# Redesigning a nanobody against a cupin-domain protein, edit by edit

The target is a cupin type-2 domain-containing protein, and the sequence here may be only one domain of it. Cupins are known for their compact beta-barrel fold. The binder is a nanobody of 118 residues. Structures and binding outcomes alike are computed here, not measured.

Target sequence: METVELHPKGWGYEKWIVNTDEYCGKLLFFEEGKRCSWHYHKLKDETFYLQSGKMLLYYGDSDDLNLAKDRILEPGDKFHIYRGLRHQMVAVEPSELFEFSTQHFEDDSYRVIKGD

Starting nanobody: QVQLVESGGGLVRPGGSLRLSCAASGSIERFLSMGWYRQAPGKQRELVARIYKNGVTVYADSVKGRFTISRDNAKNAVYLQMNSLKPEDTAVYYCNAGDLQDPDIEYWGQGTQVTVSS

Computed backbone of the complex, before any changes:
Amino acid sequence: METVELHPKGWGYEKWIVNTDEYCGKLLFFEEGKRCSWHYHKLKDETFYLQSGKMLLYYGDSDDLNLAKDRILEPGDKFHIYRGLRHQMVAVEPSELFEFSTQHFEDDSYRVIKGD
Amino acid sequence: QVQLVESGGGLVRPGGSLRLSCAASGSIERFLSMGWYRQAPGKQRELVARIYKNGVTVYADSVKGRFTISRDNAKNAVYLQMNSLKPEDTAVYYCNAGDLQDPDIEYWGQGTQVTVSS
Repeated sequence: METVELHPKGWGYEKWIVNTDEYCGKLLFFEEGKRCSWHYHKLKDETFYLQSGKMLLYYGDSDDLNLAKDRILEPGDKFHIYRGLRHQMVAVEPSELFEFSTQHFEDDSYRVIKGD
Repeated sequence: QVQLVESGGGLVRPGGSLRLSCAASGSIERFLSMGWYRQAPGKQRELVARIYKNGVTVYADSVKGRFTISRDNAKNAVYLQMNSLKPEDTAVYYCNAGDLQDPDIEYWGQGTQVTVSS
């Protein structure tokens, strides 16, 4: 039986459920009012699925957060984060977000603006 | 650099209404969110209401249905309409804003007193 890795973050935590050369699954928990970085990936293709809570998603094709589009995610919603898409999640309520993606690499996160 | 100035506090009887205003010295479009906190004597500061850049709002359970937060980007202001006021709403009310670009940057006003008593 393998143990799920838990990674503390300034905004909550990540549970790393699986990461193979074919797919990756994570559970992200966000505390109310907290946000991750405004960032993008060059290798990872991912889809978010909101299990509980309420989240504000900013996204766009440029580094300028002021030009970002926004969208509210409610439980049951999903959103595709294609390669290169800048994005930032903000938790309006305590939130559980699943990430389904291709393989995760530690050096594939290009932060433009730091998170909590 | 950005200043937040509250106004609209005062003394009011139970069941009355007040409207708080928070004026920012610059554009509020630079903020991820703005909100109102309150602190009664001997108690911890607590969130009352918050409004995000896209218009999403959050309310404390104790004020839902009685208070409404709103904002006016043209006037660089956020408002708290407080209806059906109760003695337990007595507190200093503080305006707060979180920076869009840097989560370590918060702005606080100096507060405005709201007193609800017979």

Numbers run sequentially along each chain, so they won't match the usual antibody schemes.

The target's site combines a strand surface with charged loops. Leu56, Tyr58, Ile72, Val90 and Val92 offer nonpolar or aromatic surface, with Asp70 among them. Around them lie Glu32, Arg35, Glu93 and Lys114, plus the small stretch Gly115-Asp116. Leu65 and Asn66 sit in a helix.

In the starting model, the binder's CDR1 places Leu32 against the target's Arg35, Tyr58 and Val90. CDR2 covers the strands with Tyr52, Asn54, Val56 and Val58. In CDR3, the backbones of Asp99 and Leu100 hydrogen-bond to the target's Arg35, Pro103 rests on the Lys114 loop, and Asp104 forms a salt bridge with Lys114. This is the first baseline.

## Mutant 1: Pro103Leu

Carrying Pro103Leu, the binder is probably much weaker than the baseline, which stays in place. Pro103, in CDR3, lies against the target's Arg35, Lys114, Gly115 and Asp116. The model can't settle on a pose for the mutant, so the new contacts are unknown. Leucine is also nonpolar but bulkier, so size may be the problem.

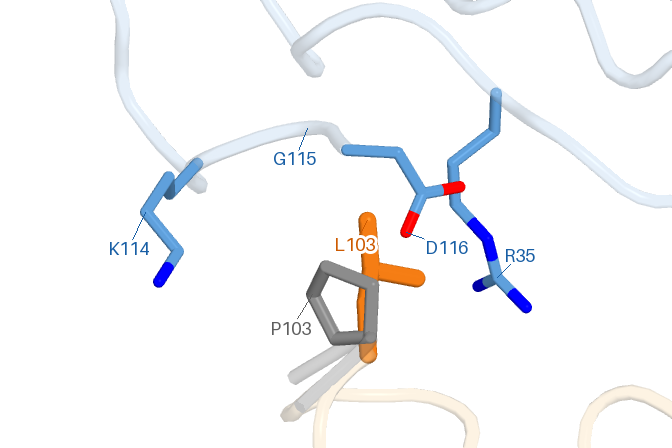
Pro103Leu in close-up, with the old side chain in gray, the new one in orange and the target's Arg35, Lys114, Gly115 and Asp116 in blue. Here and below, any dashes link polar atoms that lie close in one sampled model; only those that persist from model to model count as bonds in the text.

## Mutant 2: Gln101Ser and Pro103Trp

Gln101Ser and Pro103Trp in the binder are together expected to lower affinity for the target sharply, so the baseline stands. Gln101 only grazes the target's Leu65, Asn66 and Ile113, while Pro103 has the fuller contact with the Lys114 loop. No reliable pose emerges. Tryptophan is far larger than proline and may not fit, but the pair doesn't separate the two effects.

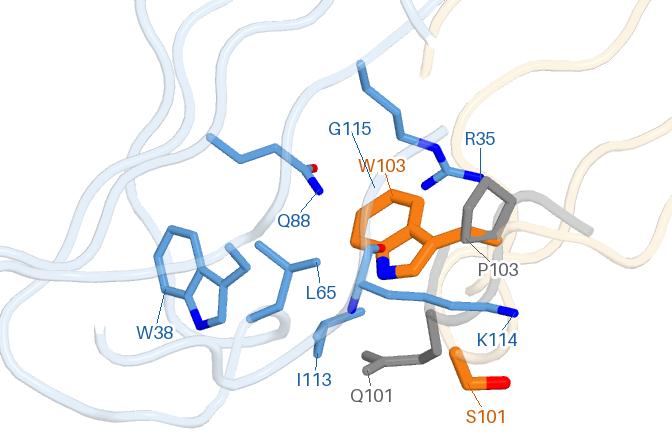
Pro103Trp and Gln101Ser laid onto the earlier design's pose, near the target's Arg35, Leu65, Ile113 and Lys114.

## Mutant 3: Leu100Pro and Asp102Tyr

Computed for Leu100Pro with Asp102Tyr: much weaker binding to the target, and no change of baseline. Leu100 rests on the target's Leu65, and its backbone hydrogen-bonds to Arg35. Asp102 lightly touches Arg35 and Lys114. The mutant's pose is uncertain. Tyrosine removes a negative charge near two positive target residues, which may contribute, though the proline could matter as much.

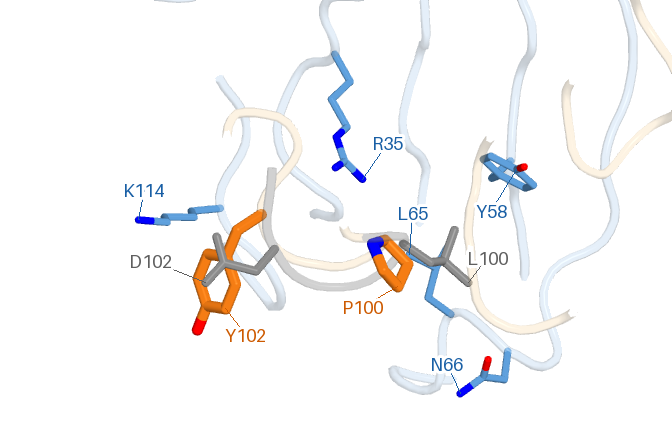
Leu100Pro and Asp102Tyr laid onto the earlier design's pose, with the target's Arg35, Tyr58, Leu65, Asn66 and Lys114.

## Mutant 4: Tyr52Lys and Lys53Arg

Carrying Tyr52Lys and Lys53Arg, the binder is probably much weaker than the baseline, which is kept. Both residues are in CDR2. Tyr52 covers the target's Leu56 and Val92, whereas Lys53 makes only slight contact with Tyr58. The mutant's contacts can't be read with confidence. Lys53Arg preserves the charge, so the likelier culprit is Tyr52Lys, which puts a charged chain where an aromatic ring met nonpolar residues.

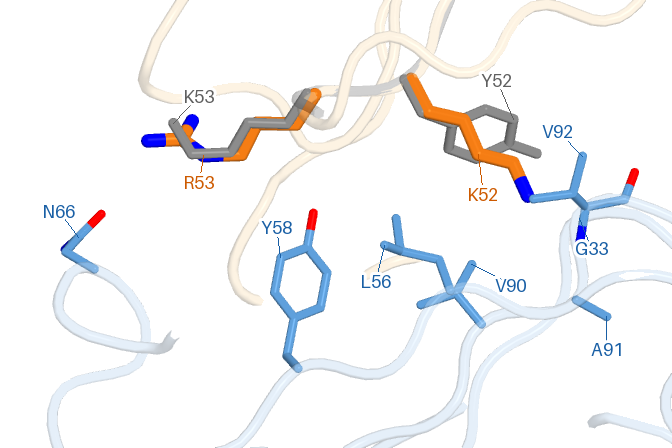
Tyr52Lys and Lys53Arg laid onto the earlier design's pose, with the target's Leu56, Tyr58, Asn66, Val90 and Val92 among the residues drawn.

## Mutant 5: Leu32Asn and Leu100Tyr

Leu32Asn and Leu100Tyr in the binder are expected to lower affinity for the target by a large margin, and the baseline doesn't move. Leu32 in CDR1 sits on the target's Arg35, Tyr58 and Val90; Leu100 in CDR3 meets Leu65. The model gives no dependable pose. Asparagine is polar and probably suits the Tyr58-Val90 surface less well, but the share owed to Leu100Tyr is unknown.

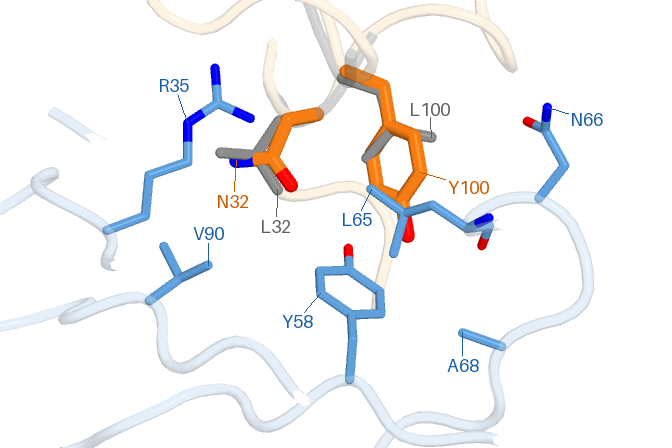
Leu32Asn and Leu100Tyr laid onto the earlier design's pose, with the target's Arg35, Tyr58, Leu65, Asn66 and Val90 among the residues drawn.

## Mutant 6: Asp99Ser, Leu100Trp and Pro103Arg

Computed for Asp99Ser, Leu100Trp and Pro103Arg together: much weaker binding to the target, with the baseline unchanged. All three are CDR3 positions facing the target's Arg35, and Leu100 and Pro103 also reach Leu65 and the Lys114 loop respectively. Their new contacts are unresolved. Losing an acid and gaining an arginine near Arg35 and Lys114 probably adds charge repulsion, though no single edit can be blamed.

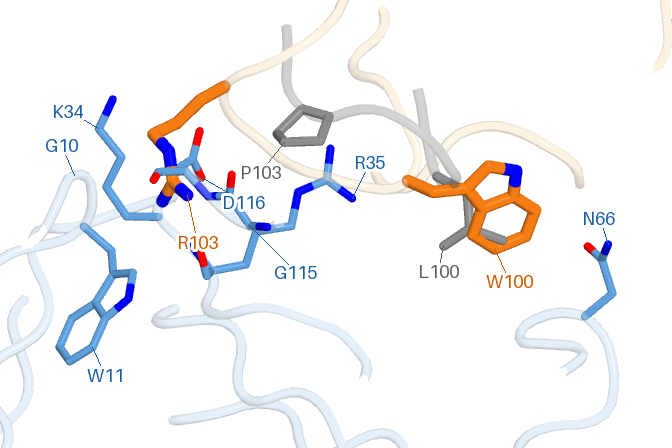
Pro103Arg and Leu100Trp laid onto the earlier design's pose, with the target's Trp11, Arg35, Asn66, Gly115 and Asp116 among the residues drawn.

## Mutant 7: Gln101Leu and Asp104Pro

Carrying Gln101Leu and Asp104Pro, the binder is probably far weaker than the baseline, which remains the reference. Gln101 has only light contact with the target's Leu65, Asn66 and Ile113. Asp104 has the salt bridge with Lys114. The predicted pose isn't trustworthy, but proline has no charge and can't keep that bridge. This is a plausible reason for the loss, although Gln101Leu changes at the same time.

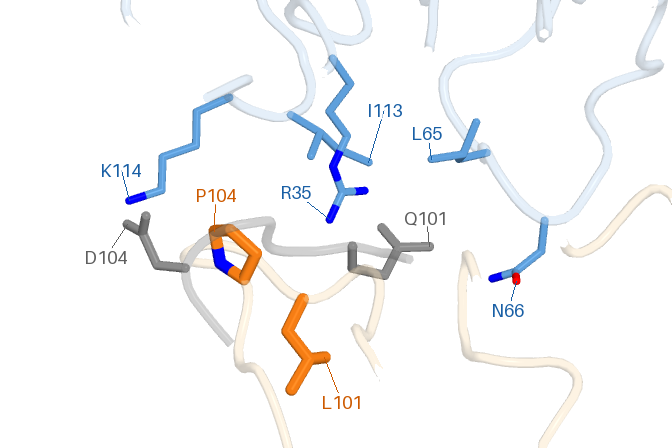
Asp104Pro and Gln101Leu laid onto the earlier design's pose, with the target's Arg35, Leu65, Asn66, Ile113 and Lys114.

## Mutant 8: Asp104Asn

Asp104Asn in the binder is expected to lower affinity for the target, a plain loss if not among the largest, so the baseline holds. Here the edit stands alone. The baseline's Asp104 pairs its negative charge with the target's Lys114; asparagine is similar in size but neutral. The mutant's pose is unclear, yet the loss of charge is the natural explanation.

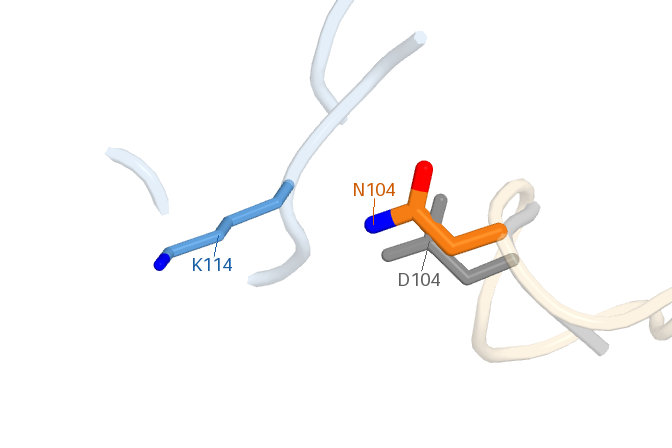
Asp104Asn in close-up, facing the target's Lys114.

## Mutant 9: Tyr52Leu and Asp102Glu

Computed for Tyr52Leu with Asp102Glu: much weaker binding to the target, leaving the baseline as it was. In CDR2, Tyr52 rests on the target's Leu56 and Val92; in CDR3, Asp102 slightly touches Arg35 and Lys114. No firm pose is available. Leucine stays nonpolar but gives up the aromatic ring, and glutamate keeps the charge on a longer chain. Either change could hurt, and this mutant can't say which does.

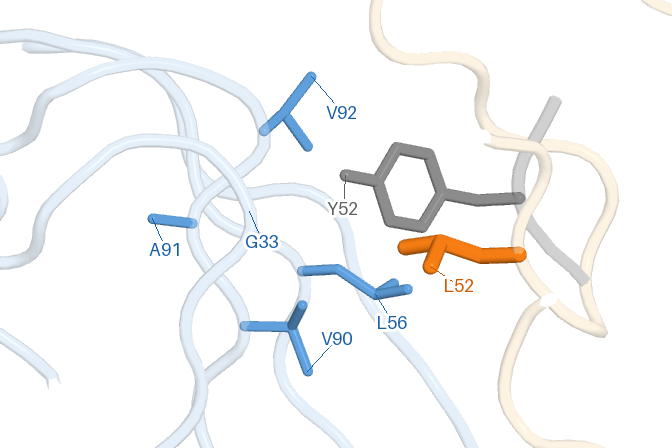
Tyr52Leu in close-up, with the target's Gly33, Leu56, Val90, Ala91 and Val92.

## Mutant 10: Asn54Pro and Pro103Asn

Carrying Asn54Pro and Pro103Asn, the binder is probably weaker than the baseline, again a plain loss, and neither edit is kept. Asn54 in CDR2 lies against the target's Leu56 and Asp70, while Pro103 covers the Lys114 loop. The mutant's interface is unresolved. Proline lacks asparagine's polar side chain beside Asp70, and asparagine brings polarity to position 103. Both are possible causes.

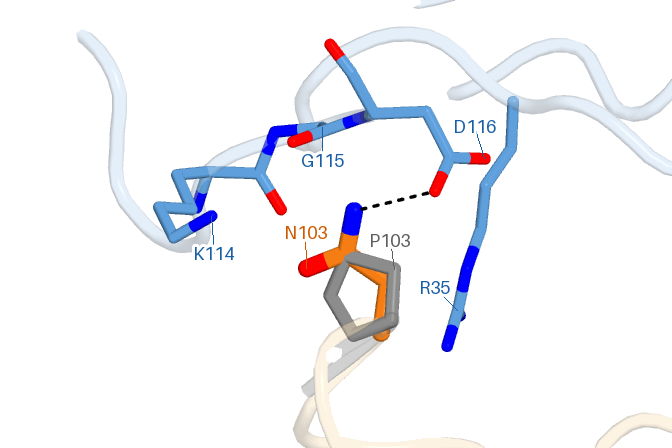
Pro103Asn in close-up, with the target's Arg35, Lys114, Gly115 and Asp116.

## Mutant 11: Leu32Gly, Asn54Thr and Leu100Met

Leu32Gly, Asn54Thr and Leu100Met in the binder are expected to lower affinity for the target greatly, so the baseline carries on. The three touch separate areas: Leu32 meets the target's Arg35, Tyr58 and Val90, Asn54 meets Leu56 and Asp70, and Leu100 meets Leu65. The new pose is uncertain. Glycine has no side chain to cover Val90, probably the most drastic of the changes, but the edits aren't tested apart.

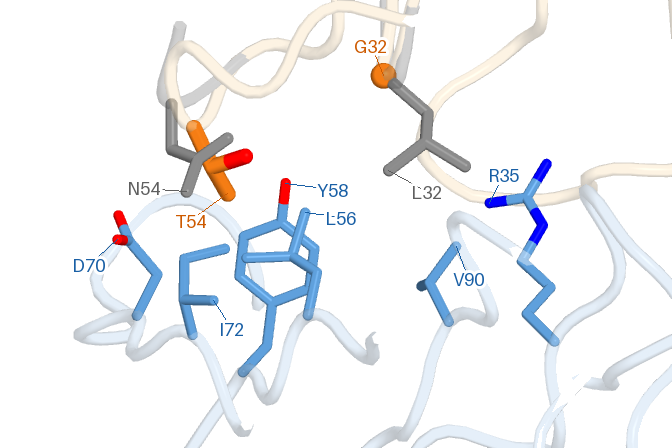
Asn54Thr and Leu32Gly laid onto the earlier design's pose, with the target's Arg35, Leu56, Tyr58, Asp70 and Val90 among the residues drawn.

## Mutant 12: Gln101Leu and Pro103Val

Computed for Gln101Leu with Pro103Val: essentially unaltered binding to the target, so the baseline is retained. This pose is readable. Leu101 now rests on the target's Leu65, where Gln101 made only slight contact, and Val103 keeps all of Pro103's contacts with Arg35, Lys114, Gly115 and Asp116. Valine is compact and nonpolar like proline, which may be why position 103 tolerates it here.

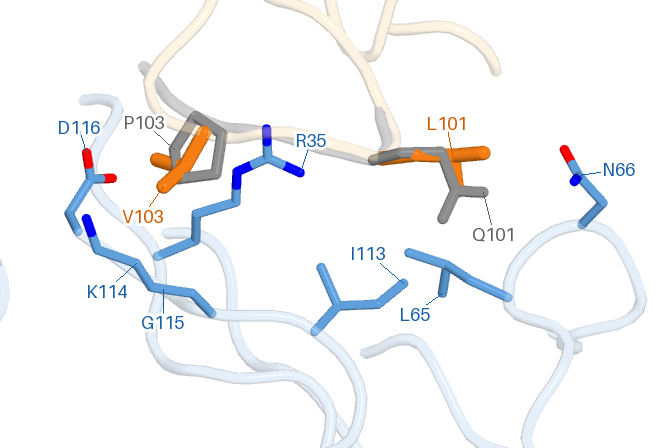
Pro103Val and Gln101Leu in close-up, with the target's Arg35, Leu65, Asn66, Ile113, Lys114, Gly115 and Asp116.

## Mutant 13: Pro103Tyr

Carrying Pro103Tyr, the binder is probably much weaker than the baseline, which still has proline there. The edit is alone, so the predicted loss belongs to it. Pro103 sits against the target's Arg35 and the Lys114-Asp116 stretch, and the model finds no settled arrangement for tyrosine. As with leucine, the simplest inference is that the larger side chain fits poorly.

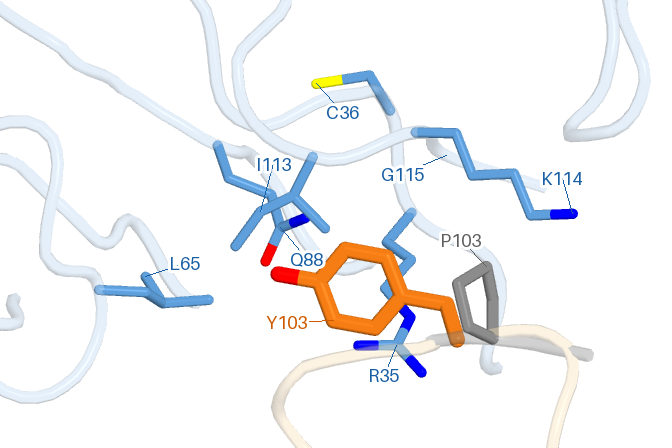
Pro103Tyr laid onto the earlier design's pose, with the target's Arg35, Leu65, Gln88, Ile113 and Lys114 among the residues drawn.

## Mutant 14: Val58Phe and Gln101Tyr

Val58Phe and Gln101Tyr in the binder are expected to raise affinity for the target by a large margin, and both pass into the new baseline. In CDR2, Val58 touches only the target's Val92; Phe58 reaches Glu32, Val92 and Glu93. In CDR3, Gln101's slight contacts give way to Tyr101 resting firmly on Ile113. Larger aromatic side chains probably bury more surface at both places, but the gain can't be divided between them.

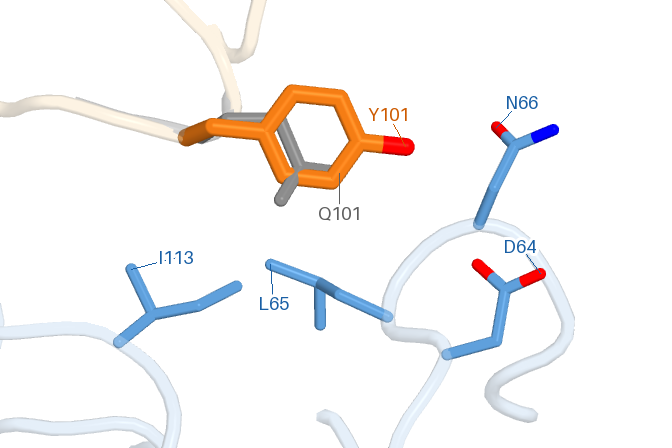
Gln101Tyr in close-up, with the target's Asp64, Leu65, Asn66 and Ile113.

## Mutant 15: Gly98Glu

Computed for Gly98Glu: tighter binding to the target, a plain gain, and Glu98 joins the baseline. Gly98, at the start of CDR3, has no steady contact with the target. Glu98 adds only a light touch on Gly33 and Arg35. That is little to explain the result. A negative charge near the target's Arg35 may help, but this remains a tentative reading.

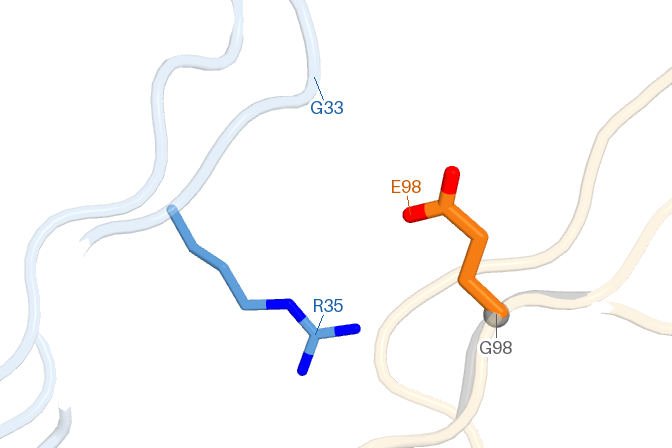
Gly98Glu in close-up, with the target's Gly33 and Arg35.

## Mutant 16: Asn54Gly, Tyr101Asn and Pro103Val

Carrying Asn54Gly, Tyr101Asn and Pro103Val, the binder is probably far weaker than the baseline, and all three are dropped. In the current baseline, Asn54 also hydrogen-bonds to the target's Asp70; Gly54 keeps only a faint touch there. Asn101 loses Tyr101's contact with Leu65, and Val103 loses Asp116. Elsewhere, Phe58 lets go of Glu32 and Glu93. Lys53 gains contacts with Tyr58 and Asn66, evidently without compensating. Smaller side chains at 54 and 101 probably cost contact, but the blame is shared.

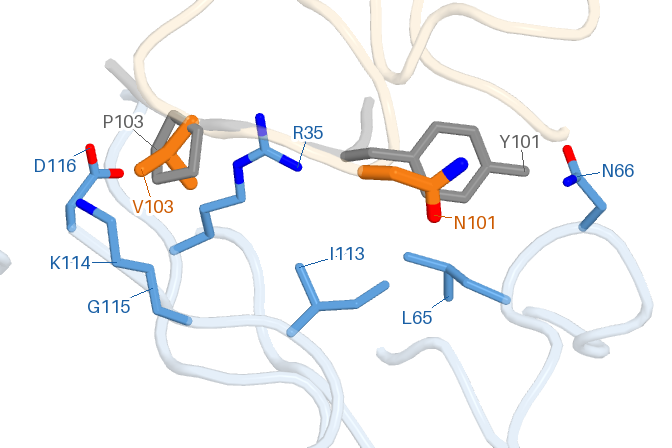
Pro103Val and Tyr101Asn in close-up, with the target's Arg35, Leu65, Asn66, Ile113, Lys114, Gly115 and Asp116.

## Mutant 17: Arg30Ser, Leu32Phe and Ser33Ala

Arg30Ser, Leu32Phe and Ser33Ala in the binder are expected to raise affinity for the target, a plain gain, and all three enter the baseline. These are CDR1 positions. Phe32 keeps the target's Arg35 and Val90 but gives up Tyr58. Ser30 lightly touches Asn66, and residue 33 has no steady contact before or after. Lys53 now hydrogen-bonds to Asn66, and Leu100 rests on it too. Those added contacts may account for the gain, though not for which edit brings it.

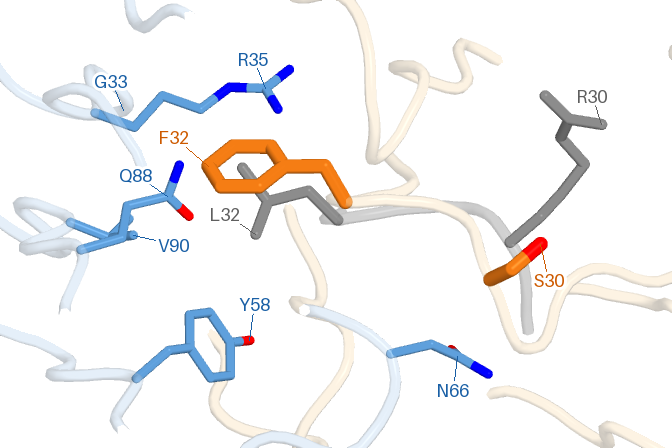
Leu32Phe and Arg30Ser in close-up, with the target's Gly33, Arg35, Tyr58, Asn66, Gln88 and Val90.

## The overall best design

The best design is the baseline after Arg30Ser, Leu32Phe and Ser33Ala, which also carries Val58Phe, Gln101Tyr and Gly98Glu. It is predicted to bind far better than the starting nanobody, with a confidently modelled interface.

Final nanobody: QVQLVESGGGLVRPGGSLRLSCAASGSIESFFAMGWYRQAPGKQRELVARIYKNGVTFYADSVKGRFTISRDNAKNAVYLQMNSLKPEDTAVYYCNAEDLYDPDIEYWGQGTQVTVSS

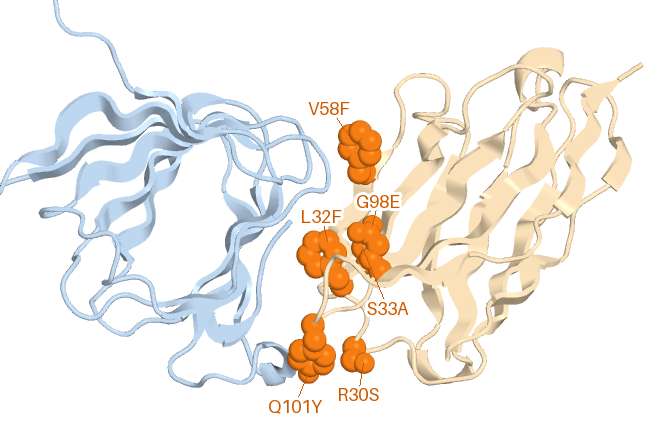
The whole final complex, with the target in pale blue, the binder in pale orange and the side chains that differ from the start as orange spheres.

## What this target wants from a binder

The predictions favor a nonpolar and aromatic CDR2 and CDR1 against the target's strands. Tyr52 covers Leu56, Val90 and Val92, and both replacements tried there, lysine and leucine, came in much weaker pairs. Phenylalanine at 58 and at 32 appears in improved designs, while asparagine or glycine at 32 appears only in losing combinations. Asn54 is worth keeping beside Asp70: proline, threonine and glycine all accompany losses, never alone.

On the Lys114 side, acids are favored. Asp104 has the clearest evidence, since neutral asparagine alone weakens predicted binding. Asp102 also forms a salt bridge with Lys114 in the final model, but its replacements were tested only in pairs. Glu98 helps on its own, for reasons the contacts leave open.

Position 103 wants something compact and nonpolar. Leucine and tyrosine each fail alone, whereas valine is tolerated alongside Leu101 but not rescued from the losing trio with Gly54 and Asn101. At 101, tyrosine is the favored choice, with its credit shared with Phe58. Leu100 is best left alone: proline, tyrosine, tryptophan and methionine all sit in much weaker mutants, though always with other edits.

Overall, the predictions favor broad side chains over the strands, acids facing Lys114 and a small residue at 103. They advise against bulk at 103 and against removing the charge at 104.